Editing an antibody Fv against a molybdopterin synthase sulfur carrier subunit

The target is the molybdopterin synthase sulfur carrier subunit from Acidimicrobiales: MPRLLFFAAAREAAGLGAMDVTATTVSEAIGEAVARLPDSFGMVLPSCRVWLNGEPTDGHERCGEADEIAFIPPVSGGSL

The starting Fv has a heavy chain (HC) and a light chain (LC): VH: QVHLQQSGAELMKPGASVKISCKATGYSITSKRVEWVKQRPGHGLEWLGEIDASRGRIHYNEKFKGKATFTTDTSSNTAYMQLSSLTSEDSAVYYCSRPGKNGFIEYWGQGTSVTVSS VL: DIVMTQATPSIPVTPGESVSISCRSNKSLLNPIGINLLYWFLQRPGQSPRLLIFRASERASGVPDRFSGSGSGTAFTLRISRVEAADVGIYFCLQAHNDPFTFGAGTKLELK

This is the structural model for those sequences.
């Protein structure tokens, strides 16, 4: 199962730091998160950068076991 | 320069198997996933699935599960697709492809024609 | 499976004309991060497909600006201004939103 990771404002909006999903594409995985998480996550999501295994993604990639999808807000996100 | 060179045309009998090669130059075949696409005249293009050797993951379009088998050989820098139990429906041009910086299936091999005699 | 429909199988053109090619899906291709996972390809006679447009509207490297993509959700258009003889071939759309990835049946552009 792919694992979603939420950082900074995305973590606050999601109400958790990680979740597992059953989707087989990155786009489907994001959609599963939007459906399962509070509306506040959907409101933050447009401002997030989305990374698949540490690289930018547009959502077309397949995903599965051992894959990590990170949601990273643009604002100074405590990356230090 | 990224290049994908496919094996030559195949003339096959029904019931046989064929193995198509896709040799990569300019990069390691295992560093990017390989997509396989079938093109029949009058039937357009069909995505067969993909192999991501770096993640040990192979995914088949359900329609072609059991028909196509994807493998890679790192020592020759080559991806393979085997087609089993050939029928006239398998007569097509088959392409290998990989992603580029513009996204999905940007680099294409030249195609391999498979003809299954009746 | 997402069905991709290119309603026009063939469009005859005269060089210098502009043409639009339509592609429709039976489900939205707009993902939750605001990206339409829709691609356009040209296949010239005897050649492999060539990527023209990705993410519905972005030109791939080396594609002339007379090619442009537009649309969102379920309806997409490829526009070719000032058609040249080299533009002859079959144009396919592809969705990469859902498994399995699926192509339209193609629209052939041919000289009158």

Binder residues carry HC or LC and are numbered sequentially along each chain; all others belong to the target. Every structure and effect here comes from a model's assessment of the predicted interface, and none is measured.

At the starting site, LC Ile33 in CDR-L1 lies against a hydrophobic patch of Ile30, Leu45 and Val50. Nearby, Asp58 pairs with LC Arg55, while His60 meets HC Arg33, HC Phe104 and LC Leu37. Arg62 forms a salt bridge with LC Asp99, and Asp67 pairs with HC Arg55 and HC Arg57 in CDR-H2.

Round 1 changes HC arginine 33 to proline, LC isoleucine 33 to leucine and LC histidine 97 to methionine. The predicted effect is positive, and this becomes the working design. LC Met97 in CDR-L3 rests against Ser27, which histidine only grazed, while LC Leu33 keeps Ile30, Val50 and Asp58 but leaves Leu45. HC Pro33 gives up a hydrogen bond to His60, so the gain may come from the light chain.

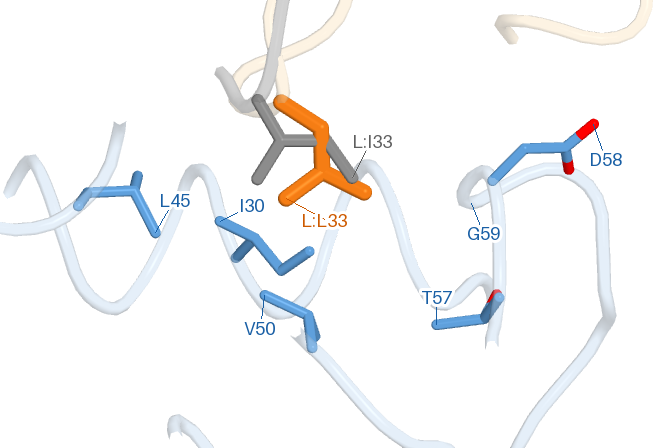
LC isoleucine 33 to leucine near Ile30, Leu45 and Val50, with the old side chain gray, the new one orange and target residues blue. Here and below, any dashes link polar atoms that lie close in one sampled model; the text counts only contacts that most of the models share.

Round 2 changes LC proline 32 to phenylalanine, LC tyrosine 39 to valine and LC aspartate 99 to lysine. The variant is far less likely to bind, by the model, and cannot be placed reliably on the target. Lysine puts a positive charge where aspartate paired with Arg62, making repulsion a plausible cause.

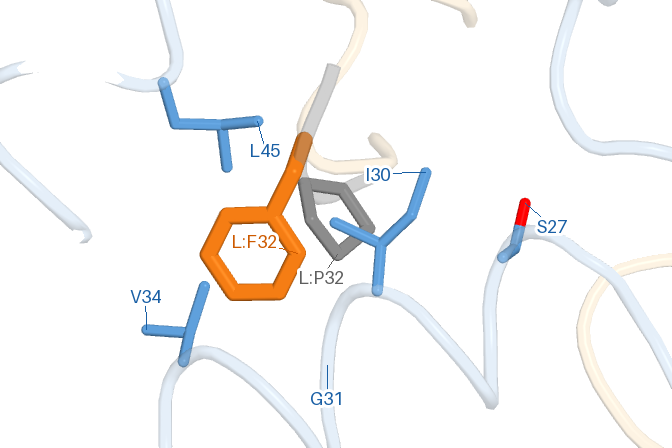
LC proline 32 to phenylalanine, with Ser27, Ile30 and Val34.

Round 3 takes HC glycine 103 to leucine, HC phenylalanine 104 to tryptophan and LC leucine 33 to threonine. The predicted effect is neutral, and the edits are not kept. In CDR-H3, HC Trp104 still lies against His60, which HC Leu103 only brushes, as glycine did. LC Thr33 keeps Ile30 and exchanges Val50 and Asp58 for Leu45, perhaps covering enough of the patch with its methyl group.

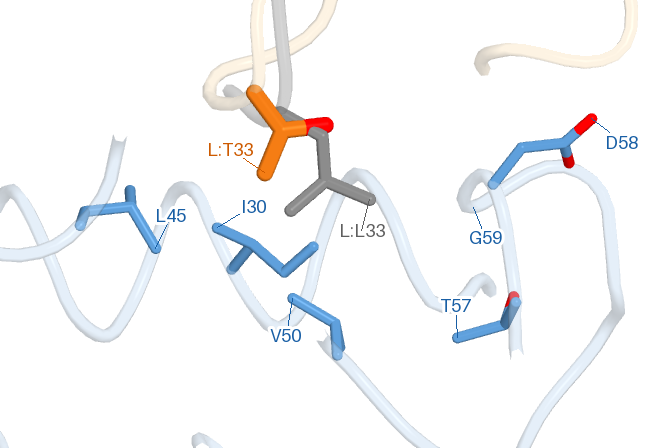
LC leucine 33 to threonine beside Ile30, Leu45 and Val50.

Round 4, with HC arginine 55 to asparagine, HC arginine 57 to isoleucine and LC tyrosine 39 to asparagine, is computed to be unfavorable. The salt bridges to Asp67 disappear, as does the faint contact of LC Tyr39 with Asp58 and His60. Leaving Asp67 without a positive partner probably outweighs the contacts gained elsewhere.

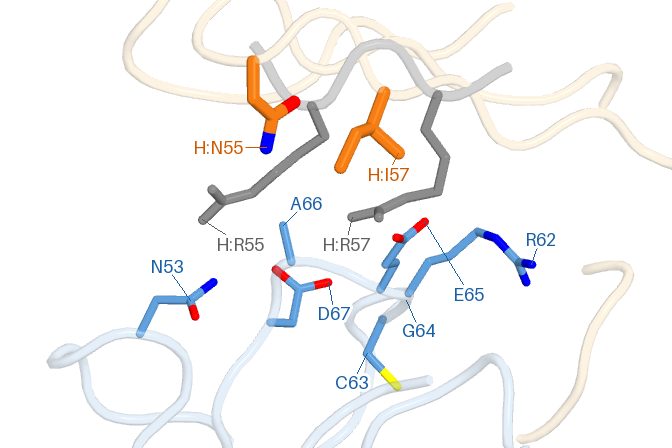
HC arginine 55 to asparagine and HC arginine 57 to isoleucine near Ala66 and Asp67.

Round 5 changes HC arginine 57 to asparagine, HC phenylalanine 104 to leucine and LC proline 32 to phenylalanine. By the model, binding is about as likely as before, so the working design stands. HC Asn57 replaces a salt bridge to Asp67 with a hydrogen bond, HC Leu104 holds His60, and LC Phe32 leaves Ser27 to span Ile30, Gly31 and Val34. Its tolerance here suggests that this phenylalanine alone does not explain round 2.

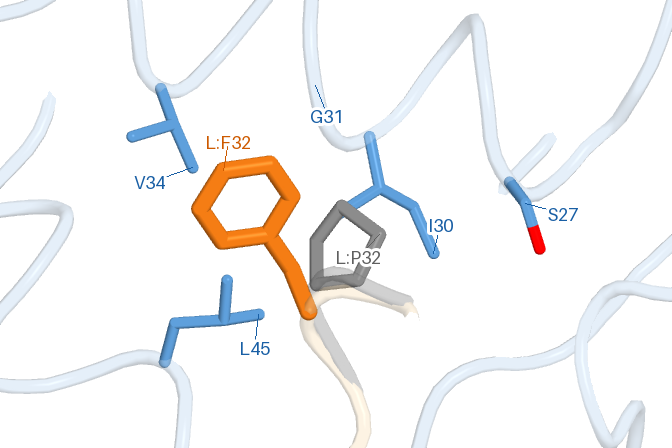
LC proline 32 to phenylalanine beside Ile30, Gly31 and Val34.

Round 6 pairs LC proline 32 to methionine with LC leucine 33 to isoleucine, and the predicted effect is negative. LC Met32 only skims the surface near Ile30, where proline sat closely. LC Ile33 regains Leu45 but leaves Asp58. Farther away, the salt bridge from LC Asp99 to Arg62 is lost, which may add to the cost.

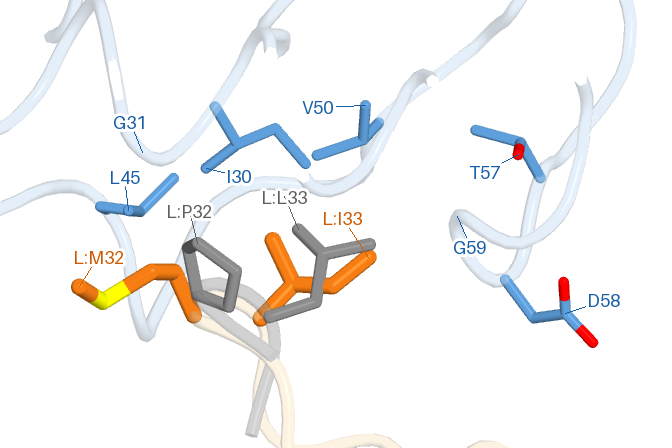
LC proline 32 to methionine and LC leucine 33 to isoleucine near Ile30 and Leu45.

In round 7, HC phenylalanine 104 to methionine, LC leucine 37 to phenylalanine and LC tyrosine 39 to histidine are together computed to be unfavorable. LC Phe37 adds Asp58 and Gly59 to its His60 contact, but HC Met104 lets go of His60 and LC His39 has no stable partner. The broader reach of the new ring apparently fails to compensate.

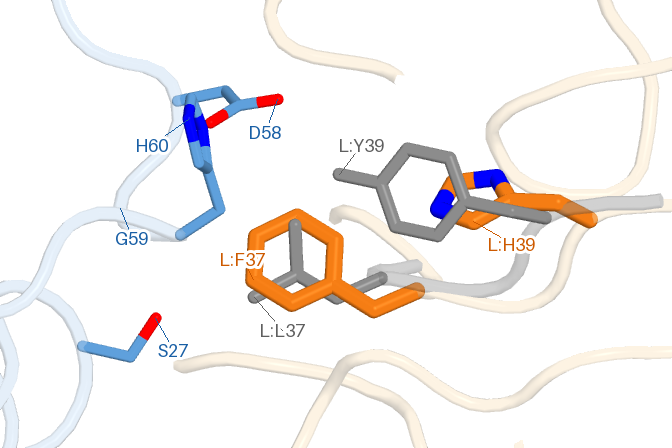
LC leucine 37 to phenylalanine and LC tyrosine 39 to histidine near Asp58 and His60.

Round 8 changes HC histidine 59 to tyrosine, LC leucine 33 to methionine and LC leucine 37 to serine. The predicted effect is strongly negative. HC Tyr59 stays against Arg62 without histidine's hydrogen bond, and the small, polar LC Ser37 no longer reaches His60. Since LC Met33 keeps leucine's contacts and adds Thr57, those losses are the likelier causes.

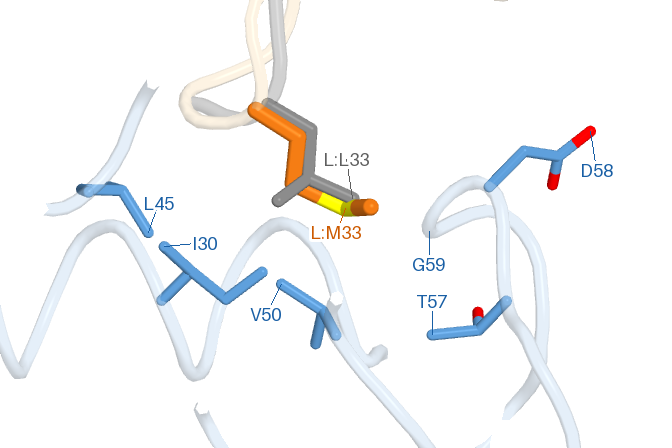
LC leucine 33 to methionine with Ile30, Val50 and Thr57.

Round 9 combines HC arginine 57 to leucine with HC phenylalanine 104 to leucine. It is computed to be neutral and is not carried forward. HC Leu104 preserves the His60 contact, while HC Leu57 leaves Cys63 and Asp67 for Arg62. The lost salt bridge seems dispensable while HC Arg55 still pairs with Asp67.

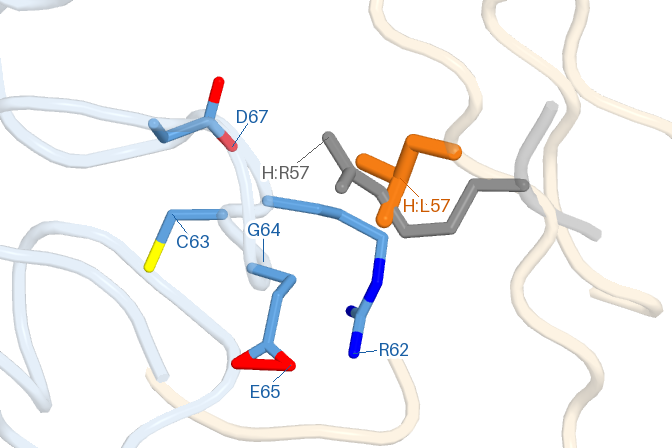
HC arginine 57 to leucine beside Arg62, Cys63 and Asp67.

Round 10 takes HC phenylalanine 104 to asparagine, LC asparagine 98 to glutamate and LC aspartate 99 to proline. The model finds this about equally likely to bind, and the working design is unchanged. LC Glu98 loses a marginal contact with Glu28, and LC Pro99 trades the salt bridge for packing against Thr25 and Arg62. HC Asn104 stays on His60 and adds a hydrogen bond to its backbone, possibly offsetting the lost charge pair.

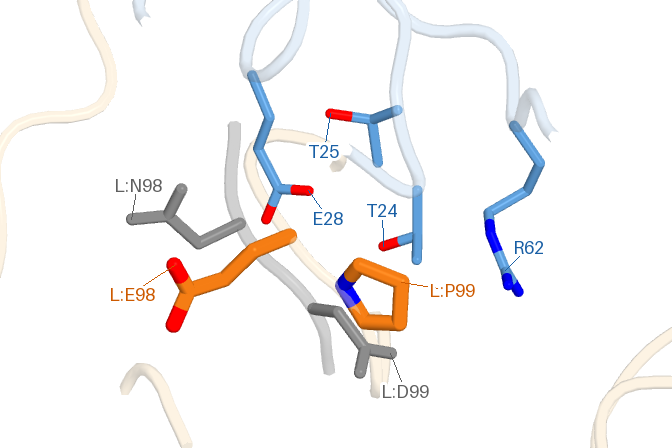
LC asparagine 98 to glutamate and LC aspartate 99 to proline near Thr25, Glu28 and Arg62.

Round 11 changes HC proline 33 to arginine, HC arginine 57 to glutamine and LC phenylalanine 101 to glutamine. The result is more likely to bind, by the model, and becomes the working design. HC Arg33 restores the hydrogen bond to His60, and HC Gln57 leaves Cys63 and Asp67 to bond with the Glu65 backbone. LC Gln101 replaces a glancing His60 contact with a hydrogen bond to Arg62, which also gains a salt bridge from HC Glu50. This polar network may explain the gain, though no edit is isolated.

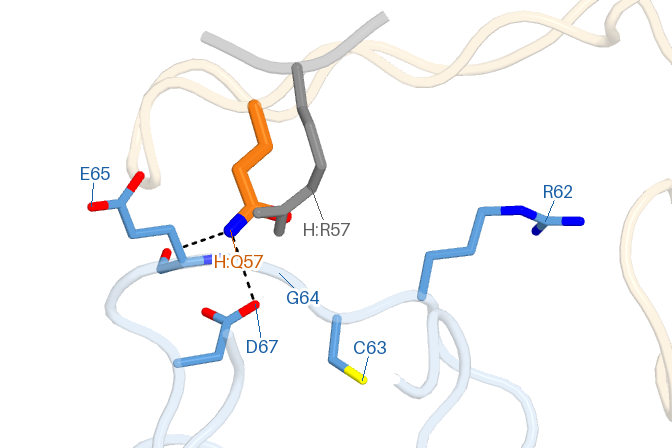
HC arginine 57 to glutamine beside Cys63, Glu65 and Asp67.

Round 12 introduces LC leucine 33 to histidine, LC isoleucine 35 to arginine and LC methionine 97 to asparagine. The set is computed to be highly unfavorable. The binder shifts, and these positions abandon Ile30, Asp58 and Ser27: LC His33 meets Asn53 and Gly54, LC Arg35 pairs with Glu55, and LC Asn97 grazes Trp51. The nonpolar side chains probably help hold the original placement.

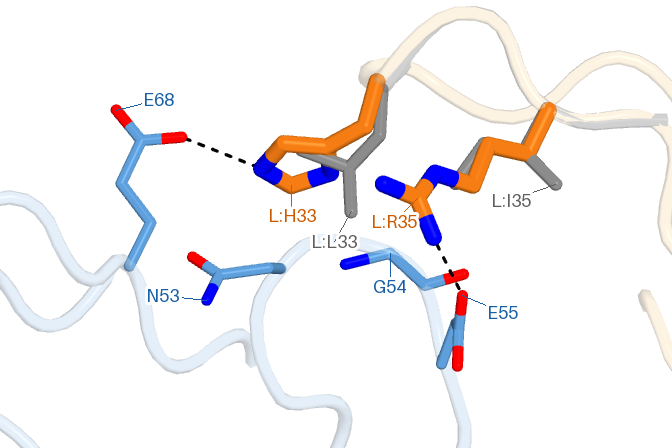
LC leucine 33 to histidine and LC isoleucine 35 to arginine, overlaid near Asn53, Gly54 and Glu55.

Round 13 changes HC glutamate 50 to glycine, HC arginine 55 to lysine and LC leucine 33 to phenylalanine, with a large negative predicted effect. HC Lys55 retains the Asp67 salt bridge and LC Phe33 spreads farther over the patch, but glycine removes a salt bridge to Arg62. HC Arg33 and HC Phe104 both lose His60, and the former now sits near Arg62. Poor charge balance around that arginine is a likely cause.

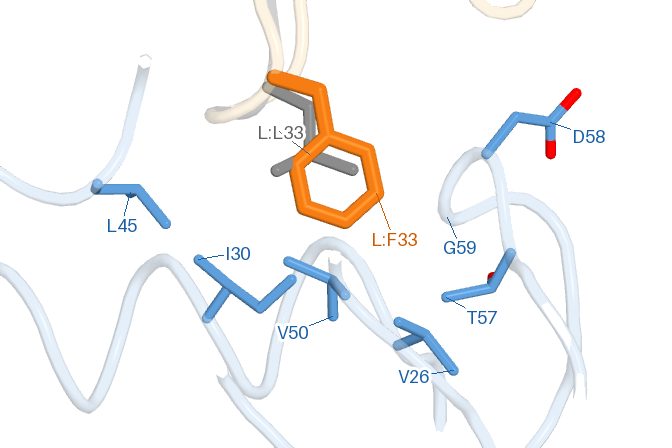
LC leucine 33 to phenylalanine with Ile30, Val50 and Asp58.

Round 14 takes HC phenylalanine 104 to arginine, LC leucine 33 to aspartate and LC aspartate 99 to glutamine. The model makes binding much less likely and finds no dependable arrangement of the complex. Judging from the old contacts, a carboxylate beside Ile30 would be costly to bury, while the His60 packing and an Arg62 salt bridge are also at stake.

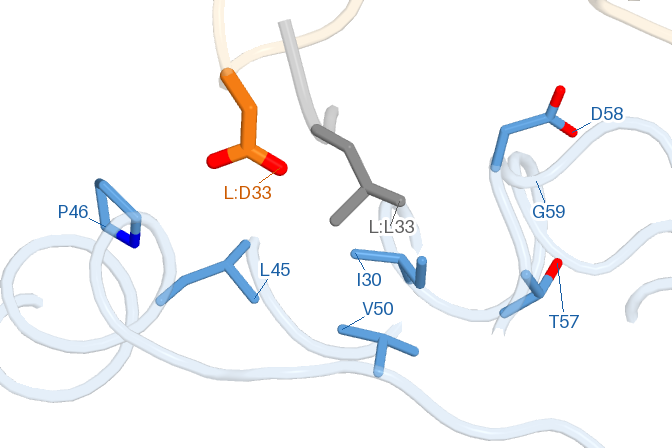
LC leucine 33 to aspartate, laid onto the working design's pose near Ile30, Val50 and Asp58.

For round 15, LC leucine 33 to valine and LC tyrosine 39 to glutamate, the predicted effect is negative. The shorter valine has only a loose hold on Ile30 and Asp58, and HC Arg33 loses its bond to His60. LC Glu39 makes no lasting contact and may be repelled by Asp58, which tyrosine lightly touched.

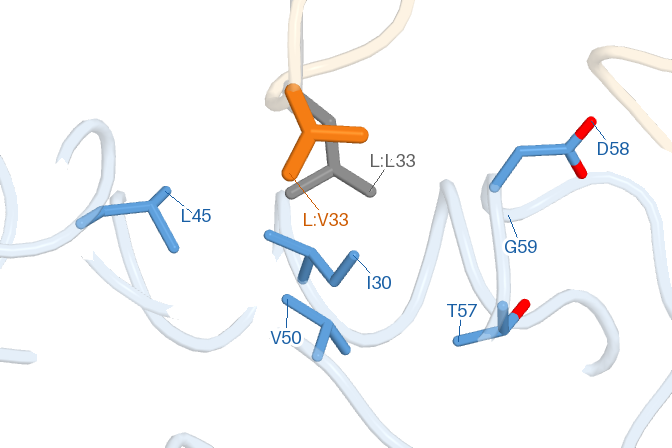
LC leucine 33 to valine beside Ile30, Leu45 and Val50.

Round 16 pairs HC phenylalanine 104 to valine with LC asparagine 98 to serine. The pair is computed to be favorable and enters the working design. Both smaller residues keep the existing interactions, valine against His60 and serine hydrogen bonded to Glu28. The LC Met97 backbone gains a bond to Thr25 and LC Asp99 settles against Arg62, although HC Arg55 and LC Gln101 lose their hydrogen bonds to that residue. Reduced bulk may let CDR-L3 sit closer.

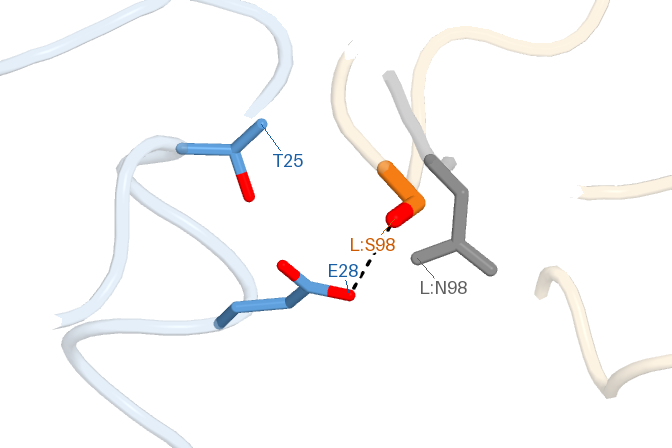
LC asparagine 98 to serine with Thr25 and Glu28.

Round 17 changes HC glycine 103 to alanine, LC leucine 33 to glycine and LC serine 98 to asparagine. This variant is far less likely to bind, by the model. LC Gly33 leaves Asp58 and scarcely reaches Ile30, LC Asn98 loses Glu28, and HC Ala103 loses a faint His60 contact. Neighboring contacts with Thr25 and Ser27 also go. Because earlier working designs carry LC Asn98, removal of the leucine side chain is the stronger suspect.

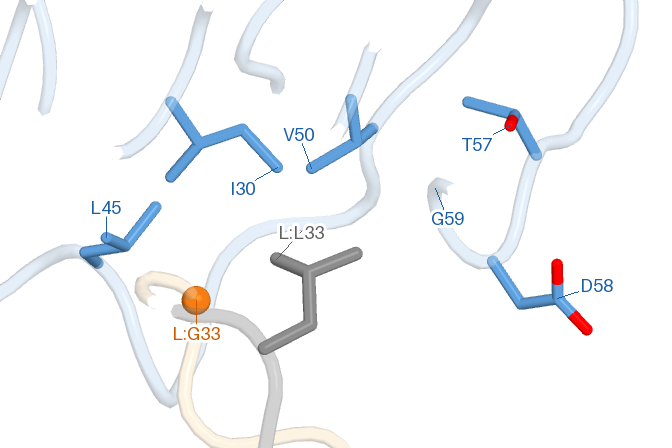
LC leucine 33 to glycine beside Ile30, Val50 and Asp58.

The best design is that of round 16, which the model rates far more likely to bind than the start: VH: QVHLQQSGAELMKPGASVKISCKATGYSITSKRVEWVKQRPGHGLEWLGEIDASRGQIHYNEKFKGKATFTTDTSSNTAYMQLSSLTSEDSAVYYCSRPGKNGVIEYWGQGTSVTVSS VL: DIVMTQATPSIPVTPGESVSISCRSNKSLLNPLGINLLYWFLQRPGQSPRLLIFRASERASGVPDRFSGSGSGTAFTLRISRVEAADVGIYFCLQAMSDPQTFGAGTKLELK

It differs from the start at HC Gln57, HC Val104, LC Leu33, LC Met97, LC Ser98 and LC Gln101.

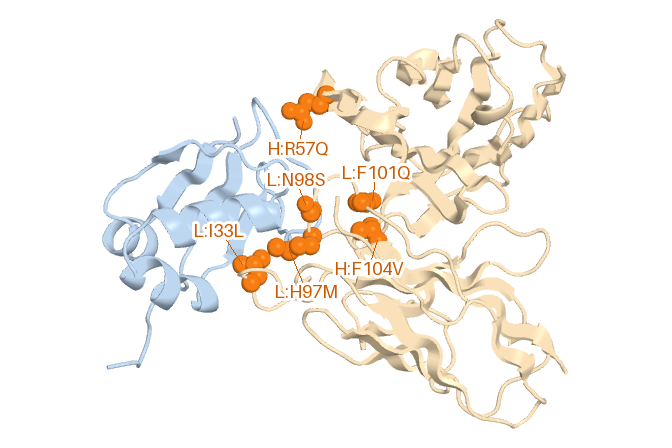
The whole final complex, with the target pale blue, the binder pale orange and side chains that differ from the start as orange spheres.

Because edits come in groups, preferences at single positions remain inferences. The predictions favor a medium-sized nonpolar residue at LC 33, against Ile30 and Asp58. Leucine appears in every improved design and threonine is tolerated, while glycine, aspartate, histidine and even the bulkier hydrophobic residues occur only in strongly unfavorable variants. Around Asp58, the predictions favor keeping LC Asn31, LC Ile35, LC Arg55 and LC Tyr39; every replacement of that tyrosine accompanies a decline, which its faint contacts do not explain. LC Met97 and a small hydrogen-bonding residue at LC 98 suit Thr25, Ser27 and Glu28.

At His60, the predictions favor a hydrogen bond from HC Arg33 and packing from LC Leu37 and HC 104, where valine serves but several uncharged residues are tolerated. They also favor acidic HC Glu50 and LC Asp99 near Arg62, although proline can stand in for the latter, and basic HC Arg55 at Asp67, which leaves HC 57 freer to vary. The changes to avoid, by the model, are adding charge at LC 33 or LC 35, uncovering His60, bringing positive charge toward Arg62 and leaving Asp67 unpaired.